# A helical minibinder against a DUF2249 domain

The starting design is a 72-residue minibinder that lays its first two helices and the loop after them against a DUF2249 domain-containing protein from Pseudomonadota. Every structure and binding outcome described here is computed, not measured.

Target sequence: MAAELTAPHWQASDGKHIDVRDLPPPEPMLQILALLETVETGDIIVHHHREPIYLYPELAERGWNHEVMEDALAEGGEFRLRIWRGSR

Starting design: SFKETLSLAIGAALRVAPSGLSEEELEAHFERLAEDFPLPDPEEDRIVVDGIEKVLKGGEEAYEEVRRKYLQ

The two are predicted to dock like this:
Amino acid sequence: MAAELTAPHWQASDGKHIDVRDLPPPEPMLQILALLETVETGDIIVHHHREPIYLYPELAERGWNHEVMEDALAEGGEFRLRIWRGSR
Amino acid sequence: SFKETLSLAIGAALRVAPSGLSEEELEAHFERLAEDFPLPDPEEDRIVVDGIEKVLKGGEEAYEEVRRKYLQ
């Protein structure tokens, strides 16, 4: 049974967004990974309250790349990731 | 769910376990993993916390033992 996404999520021109900042652990990681299962093309944008260091190996194992979006950090307190497939 | 959370927690622990980290660095990973993978049921939470510790100390062998016991 797939986990239901309760975090705010939406499609924008730069990718599929999910905002896990208000979720208690372990939900941020669970919901990000569940969203990845549903996305076939395009980028994923994660809005997080801190760097999700344990997510990175899970992404790599599943064929996803990531980068930190530094302009969001400059706006104060949001950790934002862009995630995409390596063979796109 | 219990199985998803346990699986992710011990996987994360396995990936840091063989890194040549100090005792202080390993303890910091233990504390953060326990914070990042809590469960509301105390018995299930204890299993996750114990699994994290075992894998941080015992690496791949401990990981496979925990996985066999709870994730088969």

Target residues are always labelled as such below, and all others are the binder's. On helix 1, E4 rests on target L30, T5 on target P26, and L8 on target M29, L33 and E58. R15 lies against target P57 and forms salt bridges with target E58 and E61.

A12 joins H29, R32 and L33 of helix 2 around target Y54. Further along, D36 pairs with target R50, F37 touches target M29, and P38 in the loop meets target P25 and P26.

## Design 1: E4L, L33V

E4 on helix 1 touches target L30, and L33 on helix 2 touches target Y54. The predicted effect of mutating both is to reduce binding relative to the starting design, which is kept.

Both new side chains keep the same partners, but H29 no longer packs against target Y54, and R15 loses its salt bridges. The shorter valine may support the tyrosine less well, though neither mutation is tested separately.

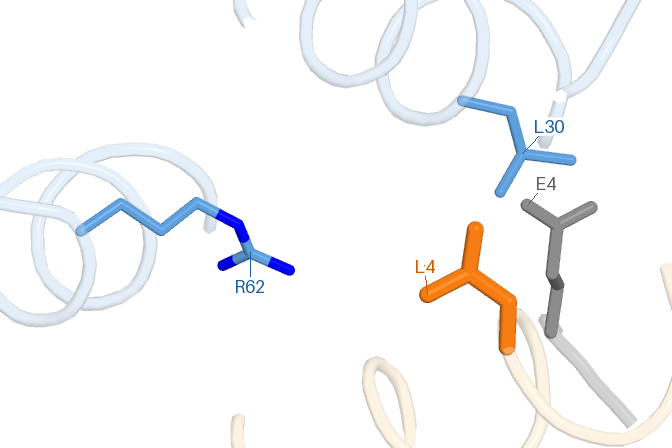
E4L near target L30 and R62, with the old side chain in gray, the new one in orange and target residues in blue. Here and below, any dashes link polar atoms that lie close in one sampled model; some don't hold up in repeat predictions, and the text doesn't count them.

## Design 2: R32P

R32 on helix 2 lies against target R50, I53 and Y54, despite sharing a charge with the first, and hydrogen-bonds to the backbone of target E51. Taken alone, R32P is expected to bind far less tightly than the starting design, and it is dropped.

The prediction gives no reliable placement for this binder. Proline cannot replace arginine's reach or its hydrogen bond, and it tends to break helices, so lost contacts and a distorted helix 2 are both plausible causes.

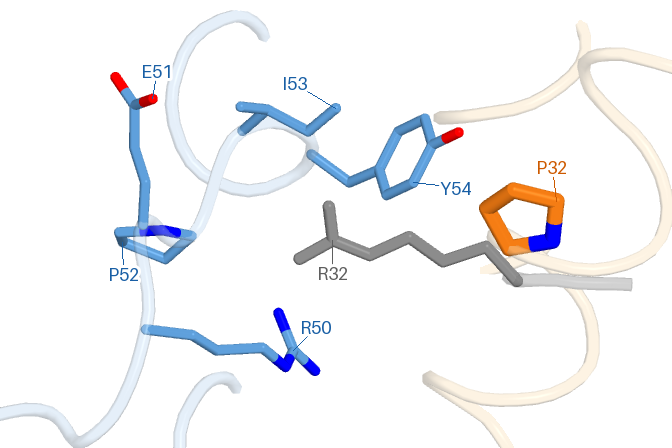
R32P with target R50, E51, P52, I53 and Y54.

## Design 3: L8Y

L8 on helix 1 sits among target M29, L33 and E58. The prediction for L8Y: a worse binder than the starting design, so leucine stays.

Tyrosine keeps those neighbors and also reaches target L30. An extra contact need not mean a better fit, and this largely nonpolar patch may suit leucine better than a bulky ring with a hydroxyl.

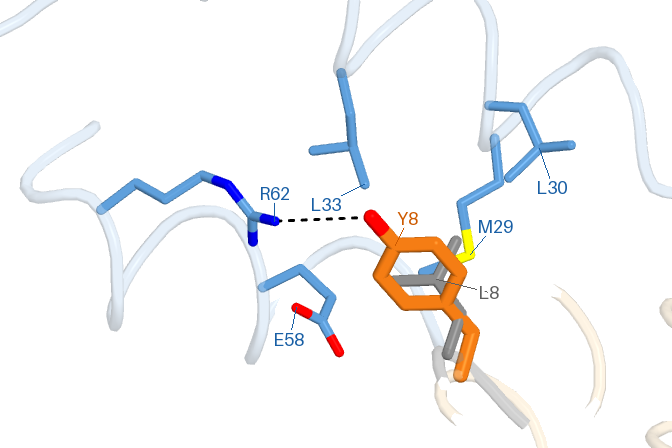
L8Y with target M29, L30, L33, E58 and R62.

## Design 4: G11R

G11 on helix 1 has no side chain and no consistent contact with the target. Relative to the starting design, G11R is predicted to strongly favor complex formation, and it becomes the best design so far.

The arginine forms salt bridges with target E58 and E61, the glutamates that R15 engages from one helical turn away. R15 now also packs against target E58, while E4 leaves target L30. The gain probably comes from giving this acidic patch another positive partner, and replacing glycine may also steady the helix.

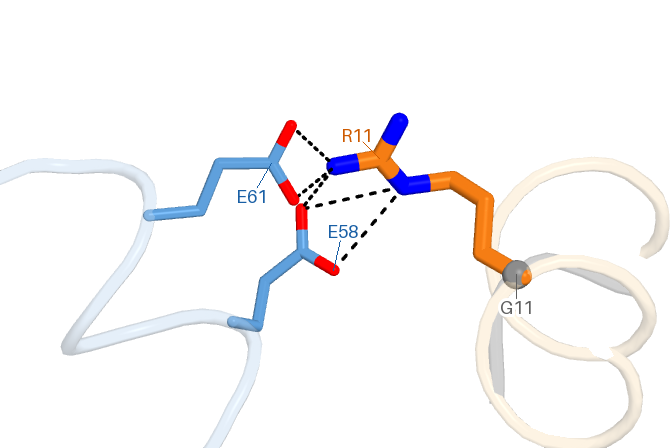
G11R with target E58 and E61.

## Design 5: F37W

F37 on helix 2 rests on target M29. In the prediction, F37W performs far worse than the best design so far and is set aside.

Tryptophan touches target P26 as well as target M29, but T5 loses its contact with that proline and R15 disengages from target E58. The larger ring may crowd this end of the interface and shift helix 1.

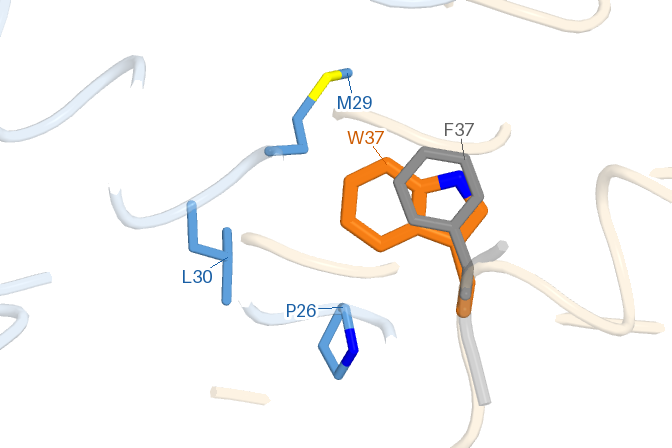
F37W with target P26, M29 and L30.

## Design 6: G51A, Y63F

Neither G51 on helix 3 nor Y63 on helix 4 is in regular contact with the target. What these mutations do to predicted binding, relative to the best design so far, is essentially nothing, and they are not kept.

E4 regains target L30, but both new residues remain off the interface, which probably explains why they are tolerated.

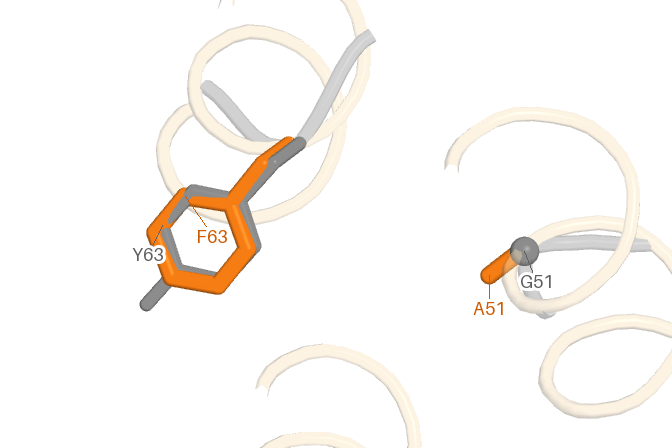
G51A and Y63F, with no target residue close enough to draw.

## Design 7: R11G, H29D

R11 pairs with target E58 and E61, while H29 on helix 2 packs against target Y54 and hydrogen-bonds to it. The double mutant is expected to bind far less tightly than the best design so far, so both residues stay as they were.

Glycine gives up the salt bridges, and aspartate only grazes target Y54, which D36 now touches. R32 loses its contacts with target R50 and the backbone of target E51. Reversing the gain of design 4 could explain much of the drop, leaving the share of H29D uncertain.

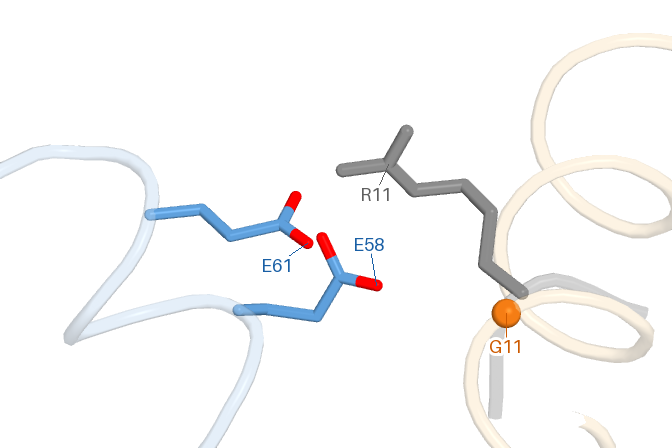
R11G with target E58 and E61.

## Design 8: K54A

K54 on helix 3 has no lasting partner on the target. The prediction for K54A: no real change in binding from the best design so far, which is retained.

Alanine makes no steady contact either. R11 loses its salt bridge to target E61 and R15 its packing on target E58, which suggests that not every link in that cluster is essential.

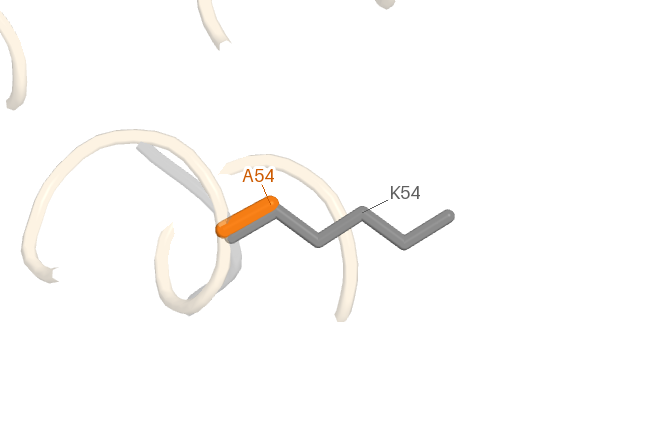
K54A, with no target residue close enough to draw.

## Design 9: R15M, L33E

R15 engages target P57, E58 and E61, and L33 lies against target Y54. Relative to the best design so far, R15M with L33E is predicted to strongly disfavor complex formation, and the pair is discarded.

No trustworthy arrangement of the complex emerges, so any explanation rests on chemistry. Methionine cannot form salt bridges, and glutamate puts a charge where a nonpolar side chain met the tyrosine. Either or both could be responsible.

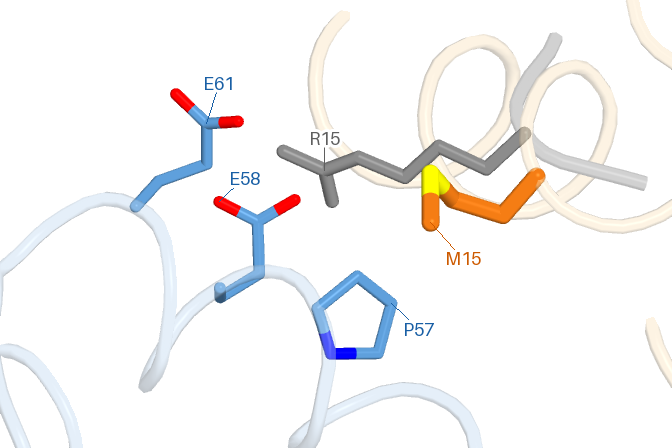
R15M with target P57, E58 and E61.

## Design 10: R11K, D36R

R11 bridges to target E58 and E61, and D36 on helix 2 bridges to target R50. As modelled, this variant performs far worse than the best design so far and is not carried forward.

The binder sits differently on the target. K11 still pairs with the same glutamates, but R36 now meets target E27 and L30. Repulsion between R36 and target R50 may drive the move, although a cost from the lysine cannot be excluded.

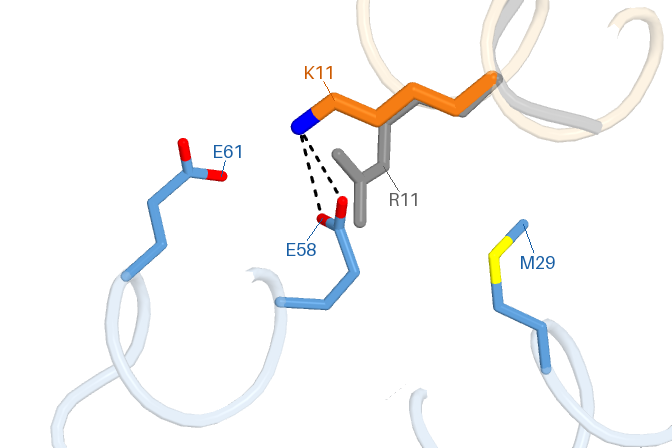
R11K with target M29, E58 and E61, the old binder laid onto the new pose.

## Design 11: T5Y, P38W

T5 on helix 1 touches target P26, and P38 in the loop touches target P25. The computed effect of making both aromatic is to reduce binding greatly relative to the best design so far, so neither is adopted.

Both keep their partners, and Y5 adds target L30. E4 reaches target M1 and L39 reaches target P26. These contacts do not explain the loss, though the large rings may fit poorly around the target's proline loop.

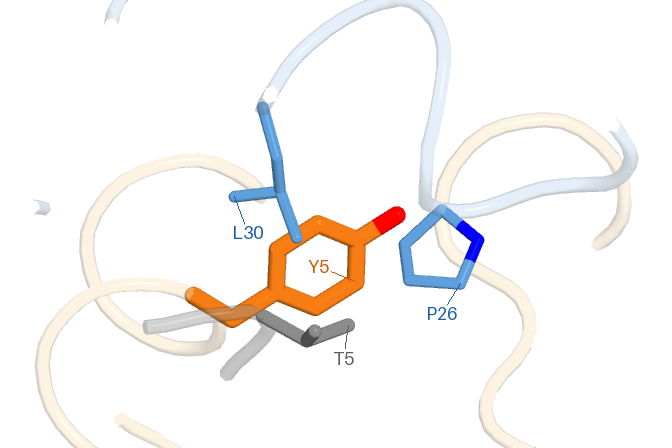
T5Y with target P26 and L30.

## Design 12: R67V

R67 on helix 4 lies outside the interface. Taken alone, R67V is expected to bind about as tightly as the best design so far, which stays unchanged.

Valine also finds no partner on the target, the likely reason it matters little. R15 again stops packing on target E58 without evident cost.

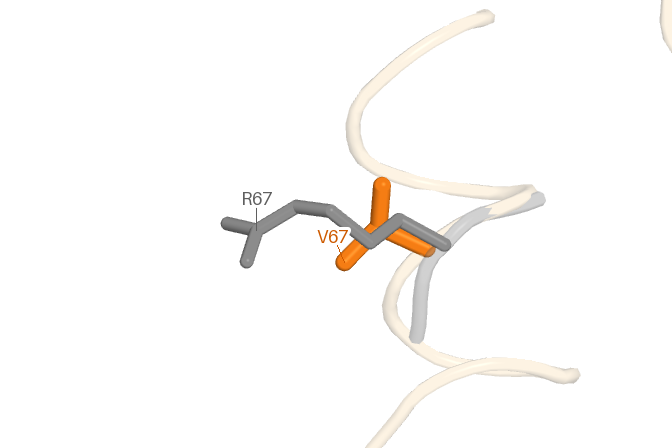
R67V, with no target residue close enough to draw.

## Design 13: P38R, D45N

P38 rests on target P25, while D45 on helix 3 makes no sustained contact. The prediction for P38R with D45N: a better binder, which replaces the G11R variant as the best design so far.

R38 only brushes target P25 and P26, and N45 stays off the target. However, L39 now settles on target P26 and E4 returns to target L30. Removing proline may let the loop fit better, but each of these contacts has also appeared in a design that did not improve, and neither mutation can be credited alone.

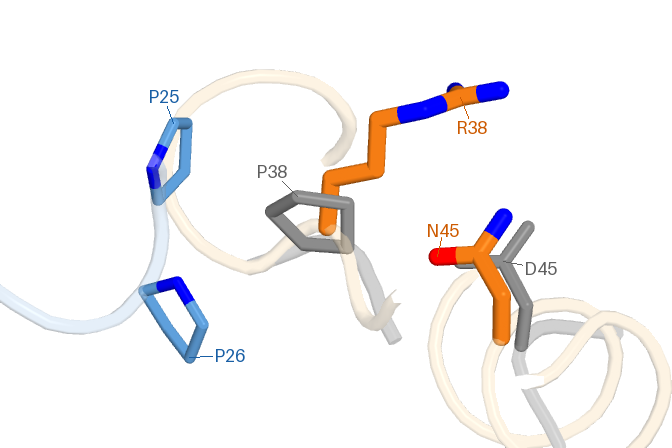
P38R and D45N with target P25 and P26.

## Design 14: L33K

L33 gives target Y54 a nonpolar surface to lean on. Relative to the best design so far, L33K is predicted to strongly disfavor complex formation, so leucine is kept.

Lysine still touches target Y54, as D36 and F37 now do, but H29 loses both its hydrogen bond and its packing there. A charged side chain probably disturbs the fit around the ring. The variants carrying valine or glutamate here agree with a preference for leucine, though each has another mutation.

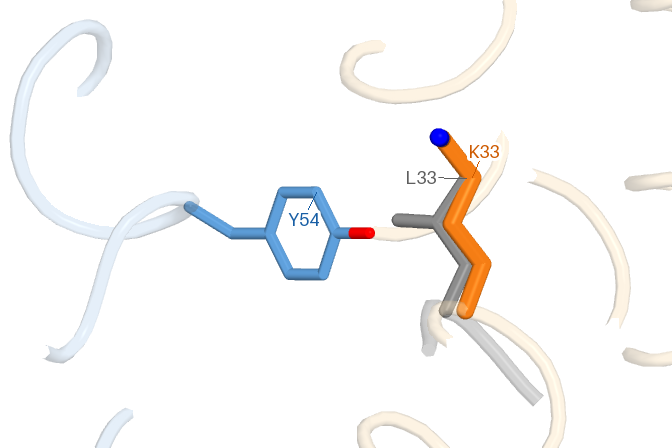
L33K with target Y54.

## Design 15: E35D

In the best design so far, E35 on helix 2 forms a salt bridge with target R50. In the prediction, E35D performs on par with that design and is not adopted.

Aspartate keeps the salt bridge, suggesting that the flexible target arginine accommodates an acid of either length.

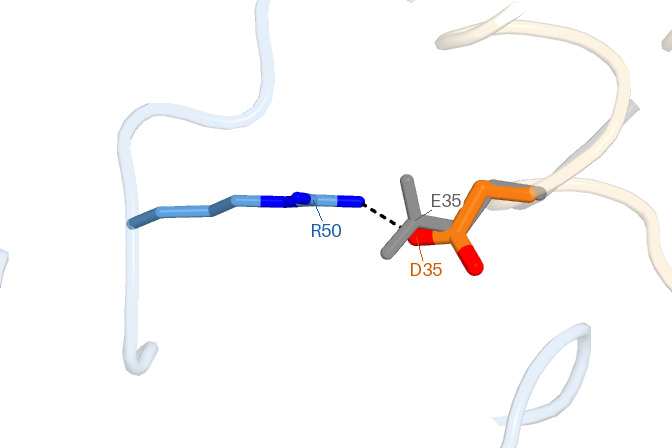
E35D with target R50.

## Design 16: E53A

E53 on helix 3 has no consistent contact with the target. What E53A does to predicted binding, relative to the best design so far, is essentially nothing, and glutamate stays.

Alanine is likewise outside the interface, so there is probably little to gain or lose here.

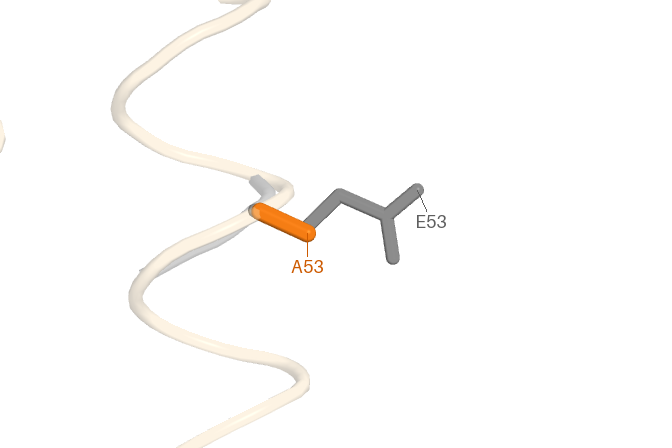
E53A, with no target residue close enough to draw.

## The final design

The best design overall is design 13, which carries G11R, P38R and D45N. Its interface is modelled with confidence, and it is predicted to bind far better than the starting design.

Final sequence: SFKETLSLAIRAALRVAPSGLSEEELEAHFERLAEDFRLPDPEENRIVVDGIEKVLKGGEEAYEEVRRKYLQ

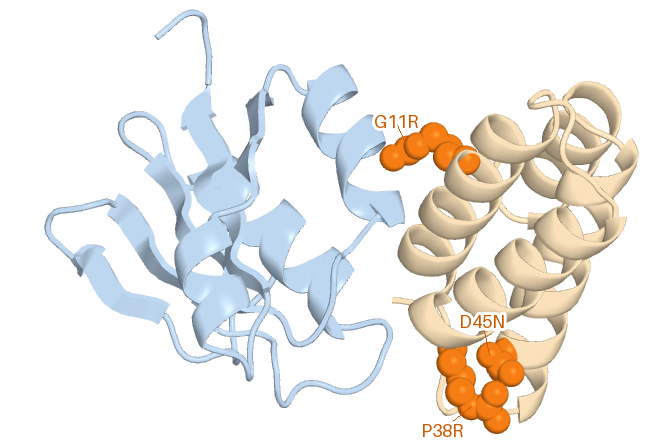
The whole final complex, with the target in pale blue, the binder in pale orange and the side chains that differ from the start as orange spheres.

## What this target wants from a binder

The predictions favor positive charge on helix 1 facing target E58 and E61. Arginine at position 11 gives the clearest gain. In the final model it pairs with target E58, while R15 bridges both glutamates. Across the interface, they favor acids facing target R50, with aspartate at 36 and either acid at 35.

Around target Y54, the favored arrangement is a small A12, a hydrogen-bonding H29, a long R32 and a nonpolar L33. Proline at 32 and lysine at 33 each carry a large predicted cost. Against the nonpolar patch around target M29, L8 and F37 are preferred to tyrosine and tryptophan respectively, even though the larger rings touch more of the target.

At target P25 and P26, the predictions favor modest packing from T5 and L39, with R38 tested only alongside N45, and they disfavor large aromatics at 5 and 38 together. Designs that alter only helices 3 and 4 leave predicted binding about the same, so it is helices 1 and 2 and the following loop that need to match the target in charge and size.